# Fitting a nanobody to a helix-turn-helix protein

A surface that mixes oily, charged and polar groups poses a chemical problem. Burying the oily parts is favorable, but each polar group stripped of water needs a new partner. A nanobody faces that problem on this target, a helix-turn-helix protein from Microbacterium lacticum. All structures and binding outcomes here are computed, and none is measured.

Target sequence: MGRDVELDDLGRMRAIAHPVRWQVLKELYSGAVLTATQAGELTGLSASAMSYHLQHLAKLGLIERDASADGRERPWKAAGSGLRMSAQPDATVGAAMMQNLLADLARLLATPPPGPGEASPAATGSAE

Starting nanobody: QVQLVESGGGLVQAGGSLRLSCAASGFAVSINNSAWYRQAPGKEREWVAAIEGGSGNTRYADSVKGRFTISRDNAKNTVYLQMNSLKPEDTAVYYCNVDVRLLHWFPIDYWGQGTQVTVSA

Here is the predicted structure of the unmutated complex.
């Protein structure tokens, strides 16, 4: 696998701070290979709107086309094994990144873990 | 807000000792990997020592083995570098580094501002 992609400029940091692009990047850097249509389904966007975000990420070197794919809609994959941030973002970008991480945590805490032999056991008295 | 603050640098004669401290806030050093780097004038930053989160296993650059000791105090959330038998070639700015992984594929490196160590002959 490739090396980490460096988040070494404000453009890359701002790009990953966007909530839609963050959702897609999490999937791709976790190993997914997605078309614009599939990424749109994950984020609630049309394929054309999602393609705009994907092309922006690709221009910044954060994702790339899956060169092994042949077909009508070529999928996207991560450009490296991970995203490494060695410099701190400014306060505005840092706050946006934090909000994305907190939203991820909120979703996890709202989804109770499955029990043995069950799909969705009740969590600690939460009502959905 | 994450902060790393180094202290303990200064001027010392060859053969002397110094203890550097790196006080961390906003995260726990007990579960994140910590390291010391140094940069002499006109040279690239080089790794000196590391201590693993969790296990506390330590590693050292060959140039400092047997002379330097990295340690941490989890209650004070502080990483230390004890430097003994100092040599003029140890003269550098020393930087504390912590590698925080928000996700296993998303490492964030935090750096302190550095503390100057000068070893006179």
């Amino acid at each position: 696998m490739g090396r980490d992609v460096e988040l070494d400029d404000l453009g890359r940091m701002r790009a990953i701070a966007h909530p839609v692009r963050w959702q897609v990047l999490k999937e791709l850097y976790s190993g997914a290979v997605l078309t614009a249509t599939q990424a749109g389904e994950l984020t609630g966007l049309s394929a054309s709107a999602m393609s705009y975000h994907l092309q922006h990420l690709a221009k910044l070197g954060l994702i790339e086309r899956d060169a092994s794919a042949d077909g009508r809609e070529r999928p996207w994959k991560a450009a490296g094994s991970g995203l490494r941030m060695s410099a701190q973002p400014d306060a505005t970008v840092g706050a946006a990144m934090m909000q994305n991480l907190l939203a991820d945590l909120a979703r996890l805490l709202a989804t109770p873990p499955p029990g043995p032999g069950e799909a969705s056991p009740a969590a600690t008295g939460s009502a959905e | 807000q994450v902060q790393l603050v180094e202290s303990g640098g200064g001027l010392v004669q060859a053969g002397g000792s110094l203890r550097l401290s790196c006080a961390a806030s906003g995260f726990a050093v007990s579960i994140n990997n910590s390291a010391w780097y140094r940069q002499a004038p006109g040279k690239e930053r080089e790794w000196v020592a590391a201590i693993e989160g969790g296990s506390g296993n330590t590693r050292y650059a060959d140039s400092v083995k047997g002379r330097f000791t990295i340690s941490r105090d989890n209650a004070k959330n502080t990483v230390y570098l004890q430097m003994n038998s100092l040599k003029p070639e140890d003269t550098a700015v020393y930087y504390c580094n912590v590698d925080v992984r928000l996700l296993h594929w998303f490492p964030i490196d935090y750096w302190g501002q550095g503390t100057q160590v000068t070893v006179s002959a």

Residues are numbered sequentially along each chain, without an antibody numbering scheme. Each design makes one or more swaps in the template, the best nanobody so far, and is compared with it.

## The CDR3 loop

Design 1. How does predicted affinity change with Asp99→Asn/Arg101→Tyr/Asp109→Tyr/Tyr110→Ser?

Result: Predicted affinity falls. These swaps remove three charges from CDR3, the nanobody's third binding loop. Neither the starting nanobody nor this variant can be placed reliably on the target, so contacts cannot explain the loss. The starting sequence remains the template.

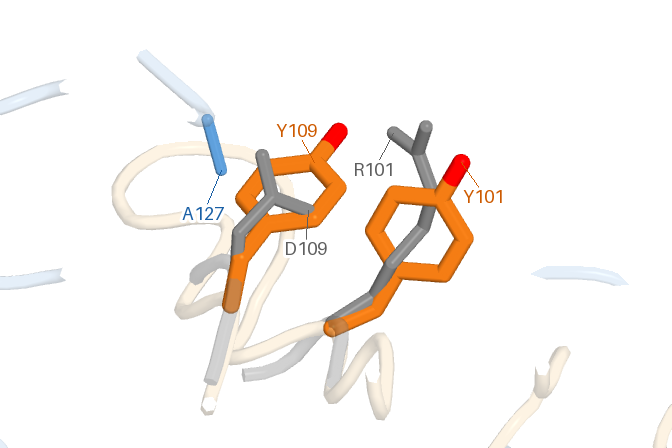
Asp109→Tyr and Arg101→Tyr with target Ala127, the old binder laid onto the new pose; in close-ups, old side chains are gray, new ones orange and target residues blue. Only one of the repeated predictions is pictured each time, with dashes for its possible hydrogen bonds; the text counts only contacts that most of the models share.

Design 2. Would Asp99→Asn/Arg101→Phe/Phe106→Ile/Asp109→Tyr make a stronger or a weaker candidate?

Result: Weaker, the prediction suggests. The same three charges go, and the loop becomes oilier. Its position stays uncertain, so added hydrophobicity in this form does not settle it on the target.

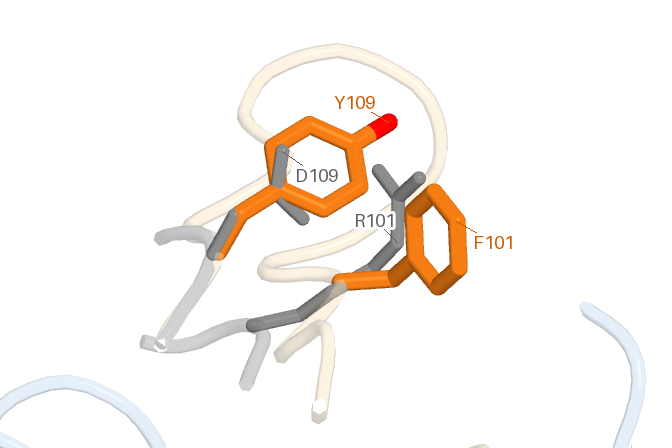
Asp109→Tyr and Arg101→Phe, the old binder laid onto the new pose, with no target residue near enough to draw.

Design 3. What would you expect Leu102→Val/Leu103→Arg/Trp105→Leu/Ile108→Met to do to binding?

Result: Probably weaken it, according to the model. The middle of the loop gains a positive charge and loses its largest ring. Without a dependable pose, neither change can be tied to a contact.

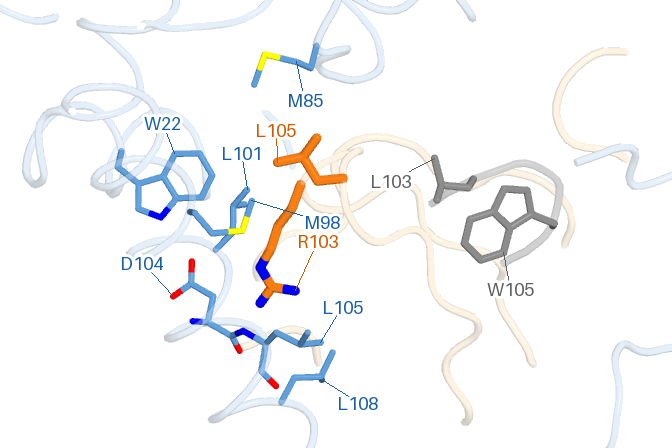
Trp105→Leu and Leu103→Arg, the old binder laid onto the new pose, with target residues including Trp22, Met85 and Leu105.

Design 4. What does Asp99→His/Ile108→Val/Asp109→Glu/Tyr110→His do to binding?

Result: It weakens predicted binding. Both ends of the loop acquire histidine, while the acid at 109 lengthens. No trustworthy placement emerges to explain the decline.

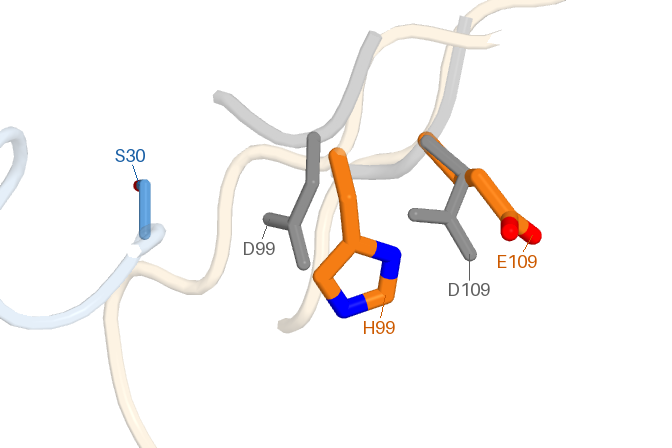
Asp109→Glu and Asp99→His with target Ser30, the old binder laid onto the new pose.

Design 5. How does Phe106→Leu change binding?

Result: It erodes modelled binding. Leucine keeps the position oily but is smaller and has no flat ring. Because this swap stands alone, it suggests that phenylalanine's size or shape matters, although the pose is too uncertain to identify a partner.

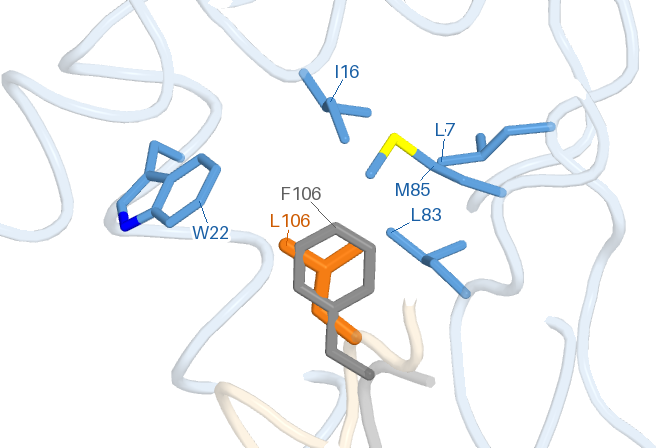
Phe106→Leu with target Leu7, Ile16, Trp22, Leu83 and Met85.

Design 6. What change in predicted affinity follows Arg101→Gln/Trp105→Val/Phe106→Ile/Tyr110→His?

Result: Predicted affinity drops. Two neighboring aromatic residues give way to smaller, branched ones. Lost ring surface could be the cause, but four swaps and an unresolved pose leave that open.

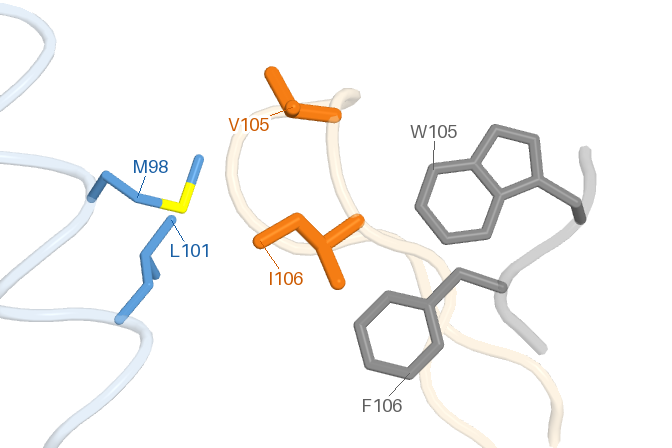
Trp105→Val and Phe106→Ile with target Met98 and Leu101, the old binder laid onto the new pose.

Design 7. Is the Trp105→Thr/Phe106→Val/Pro107→Ile/Tyr110→Asp variant a stronger or a weaker candidate?

Result: Weaker, it seems from the model. Three aromatic rings disappear, along with proline's restraint on the backbone. There are again no reliable contacts to compare, and the starting sequence is still the template.

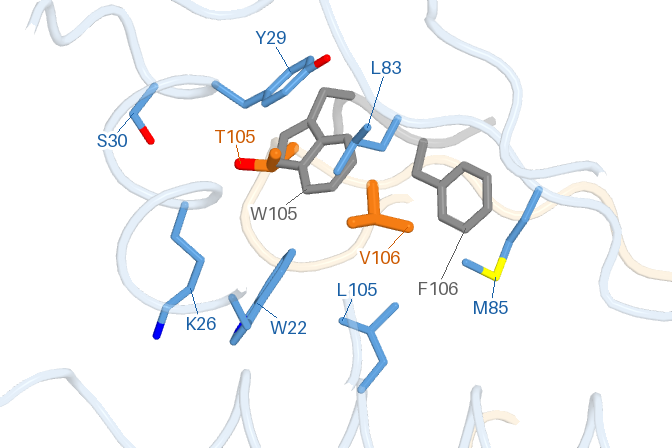
Trp105→Thr and Phe106→Val with target residues including Trp22, Lys26, Tyr29 and Leu83.

Design 8. What, if anything, should Asp99→Glu do to binding strength?

Result: Probably strengthen it, the model predicts. The nanobody now takes a well-defined position, with its Glu99 forming a salt bridge to target Arg84. Glutamate carries aspartate's charge one carbon farther out, and that extra reach plausibly allows the pairing. This design becomes the template.

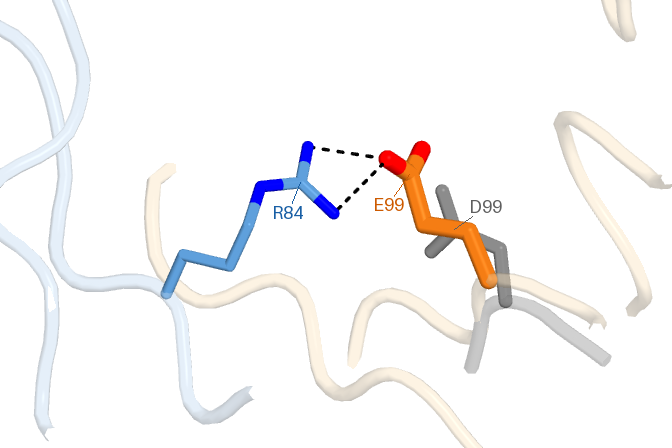
Asp99→Glu with target Arg84.

## The tip and flanks of CDR3

Design 9. What does Leu103→Phe/Phe106→Tyr/Pro107→Val/Ile108→Thr do to binding?

Result: It greatly weakens predicted binding. In the template, Leu103 rests against target Trp22, and Phe106 nestles among target Leu7, Ile16, Trp22 and Leu83. Pro107 lies against target Leu83 and Arg84 and shares a backbone hydrogen bond with target Met85, which Ile108 also touches.

The variant has no reliable pose. Tyrosine and threonine bring hydroxyl groups to oily surroundings, a possible cost, though no single swap can be blamed. The template stays.

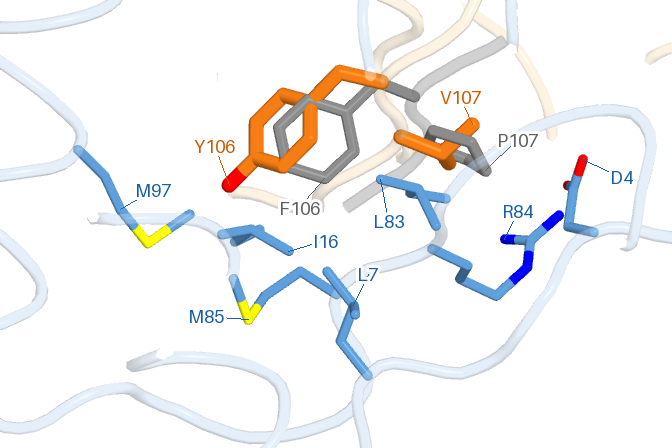
Phe106→Tyr and Pro107→Val with target residues including Leu7, Ile16, Leu83 and Met85.

Design 10. Briefly, how does Leu103→Phe/Pro107→Ser/Ile108→Asp/Tyr110→Thr change binding?

Result: It erodes computed binding. The swaps alter three of the contact residues just described, plus Tyr110, which leans on target Gln88. The variant cannot be placed with confidence. An acid may be a poor substitute where isoleucine meets target Met85, but the other swaps could matter as much. None is kept.

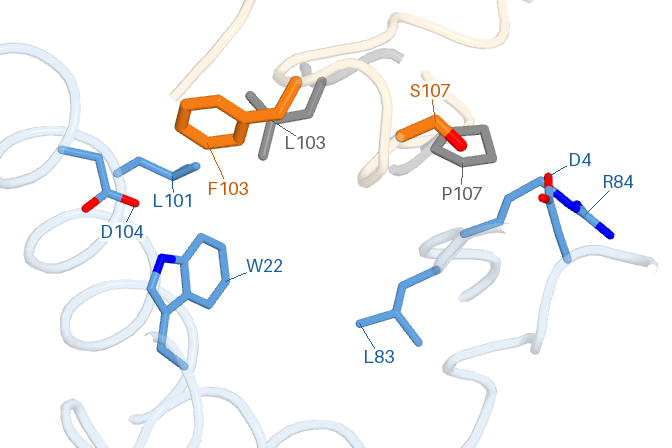
Pro107→Ser and Leu103→Phe with target residues including Trp22, Leu83 and Arg84.

Design 11. How does predicted affinity respond to Arg101→Phe?

Result: Predicted affinity falls sharply. The template's Arg101 sits near target Arg84, so removing one of two like charges might seem helpful. Yet the variant loses its defined pose, and the contacts do not explain why. The template keeps arginine.

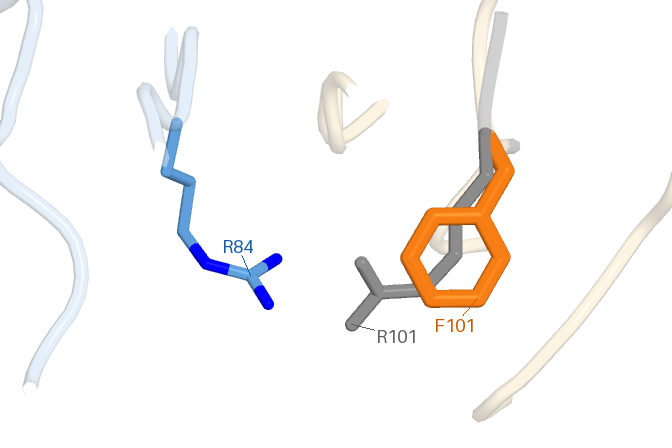
Arg101→Phe with target Arg84, the variant laid onto the earlier design's pose.

Design 12. Would Leu102→Asn/Pro107→Gly/Asp109→Met/Tyr110→Asn give a stronger or a weaker candidate?

Result: Much weaker, by prediction. The template's Leu102 only grazes target Leu101, but its Asp109 is closely engaged. It forms a salt bridge with target Arg84, pairs backbones with target Met85, lies against target Ser86 and has a backbone hydrogen bond to target Gln88.

Methionine cannot supply that salt bridge, and glycine at 107 tends to loosen a loop. Either may contribute, but the variant has no dependable pose to inspect. Design 8 remains the template.

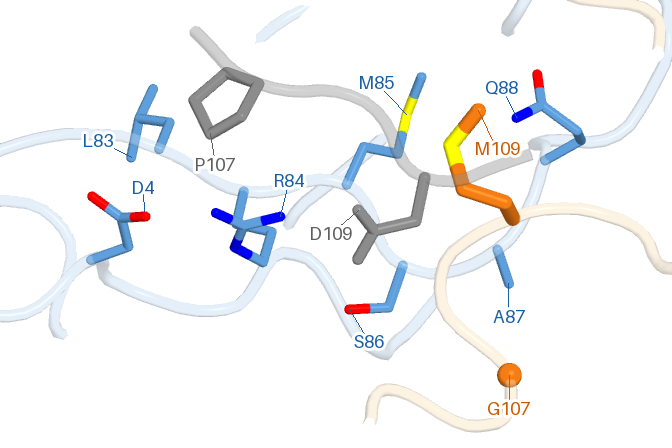
Asp109→Met and Pro107→Gly, the variant laid onto the earlier design's pose, with target residues including Leu83 through Gln88.

## CDR1 and the face of CDR3

Design 13. What would you expect of binding after Asn32→Glu/Arg101→Phe/Trp105→Phe/Pro107→Ala?

Result: It probably strengthens, according to the model. Phe105 keeps tryptophan's contacts with target Trp22, Lys26, Tyr29 and Leu83, including the backbone bond to Leu83, but gives up a hydrogen bond to target Ser30. Ala107 loses proline's packing, retains the backbone bond to target Met85 and adds one to target Leu83. Unlike proline, alanine has a backbone NH to donate, which plausibly improves pairing with the target's strand.

The pose shifts. Binder Leu103, His104 and Phe106 gain contact with target Lys26, Ser30 and Met85, respectively, while binder Asp109 and Tyr110 let go of target Gln88. Position 32, in the first binding loop (CDR1), has no steady contact before or after. Phe101 has none either, though the like-charge pairing with target Arg84 is gone.

Arg101→Phe is strongly unfavorable alone, so its effect appears to depend on its neighbors. No swap earns individual credit, and all four enter the template.

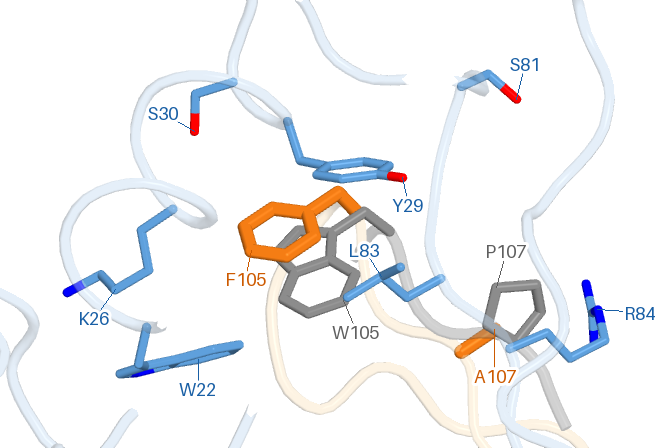
Trp105→Phe and Pro107→Ala with target residues including Trp22, Tyr29, Ser30, Leu83 and Arg84.

Design 14. What does Ala28→Thr/Val29→Ile/Ile31→His/Ile108→Val do to binding?

Result: It strengthens predicted binding. The three CDR1 positions make no lasting contact in either version. Ile108, in the shifted template, presses against target Met98 and Leu102, whereas the smaller valine only brushes target Met85, Ala87 and Leu102. Binder Leu103, Asp109 and Tyr110 also lose packing against target Lys26, Ser86 and Met98, respectively.

These thinner contacts do not explain the gain, and an effect on loop shape is only a possibility. All four swaps are carried forward.

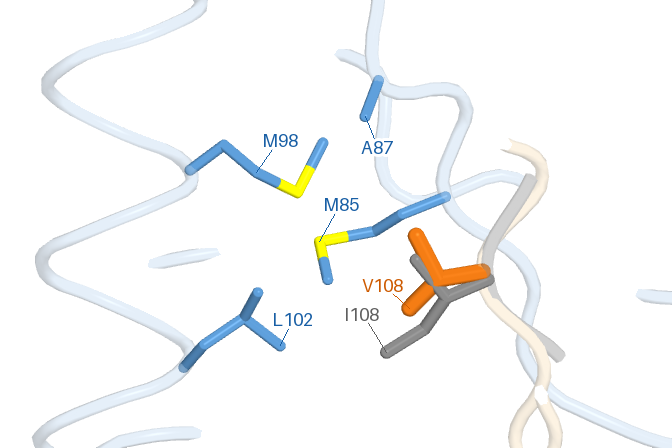
Ile108→Val with target Met85, Ala87, Met98 and Leu102.

Design 15. In short, how does Phe105→Met change binding?

Result: It erodes modelled binding. Methionine still meets target Trp22, Lys26 and Tyr29 and keeps the backbone bond to target Leu83, but no longer packs against that leucine. The pose shifts, and binder Phe106 loses touch with target Ile16. A rigid ring probably fills this space and supports its neighbor better than a flexible chain does. The template keeps Phe105.

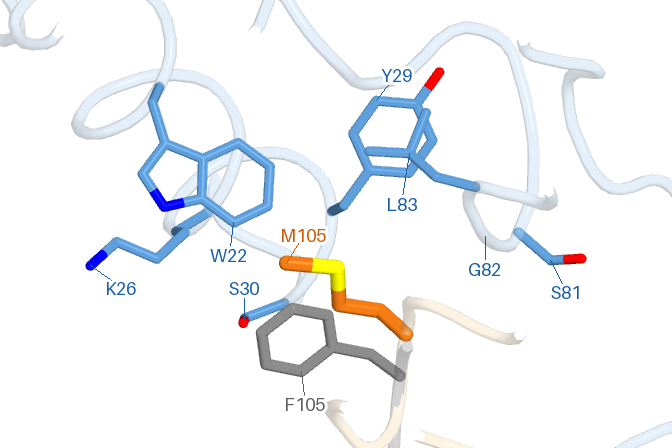
Phe105→Met, the old binder laid onto the new pose, with target residues including Trp22, Lys26, Tyr29 and Leu83.

## The whole interface

The best overall is design 14, which carries Ala28→Thr/Val29→Ile/Ile31→His/Asn32→Glu/Asp99→Glu/Arg101→Phe/Trp105→Phe/Pro107→Ala/Ile108→Val. It is predicted to be a far better binder than the start, with moderate confidence in the modelled interface.

Final nanobody: QVQLVESGGGLVQAGGSLRLSCAASGFTISHENSAWYRQAPGKEREWVAAIEGGSGNTRYADSVKGRFTISRDNAKNTVYLQMNSLKPEDTAVYYCNVEVFLLHFFAVDYWGQGTQVTVSA

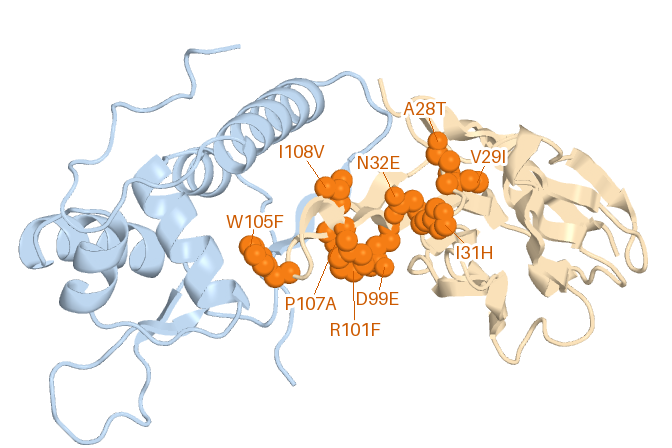
The whole final complex, with the target pale blue, the binder pale orange and side chains that differ from the start as orange spheres.

The predictions favor a CDR3 that sets aromatic rings against the target's oily surface. Binder Phe105 meets target Trp22, Lys26, Tyr29 and Leu83, while binder Phe106 sits among target Leu7, Ile16, Trp22, Leu83, Met85 and Leu105. Beside them, binder Leu103 covers target Trp22 and Leu109, and binder His104 touches target Ser30.

They also favor backbone pairing along the target's strand. Binder residues 105, 107, 109 and 111 hydrogen-bond along target Leu83, Met85 and Ala87. Alanine suits 107, though a free NH is no guarantee: combinations containing isoleucine, valine, serine or glycine there all fare worse. Binder Glu99 and Asp109 supply acids for target Arg84, with glutamate preferred to aspartate at 99. At the rim, binder Gln1, Tyr110, Trp111 and Gln113 meet target Gln99, Ala87, Gln88 and Pro89, respectively.

Single swaps argue against methionine at 105, leucine at 106 and introducing Phe101 on its own. More tentatively, the combined swaps argue against removing the acids or adding polar groups at 106 and 108. What the predictions favor is a pair of rings at 105 and 106, an alanine at 107 with its backbone free to pair, and acids at 99 and 109 that reach target Arg84.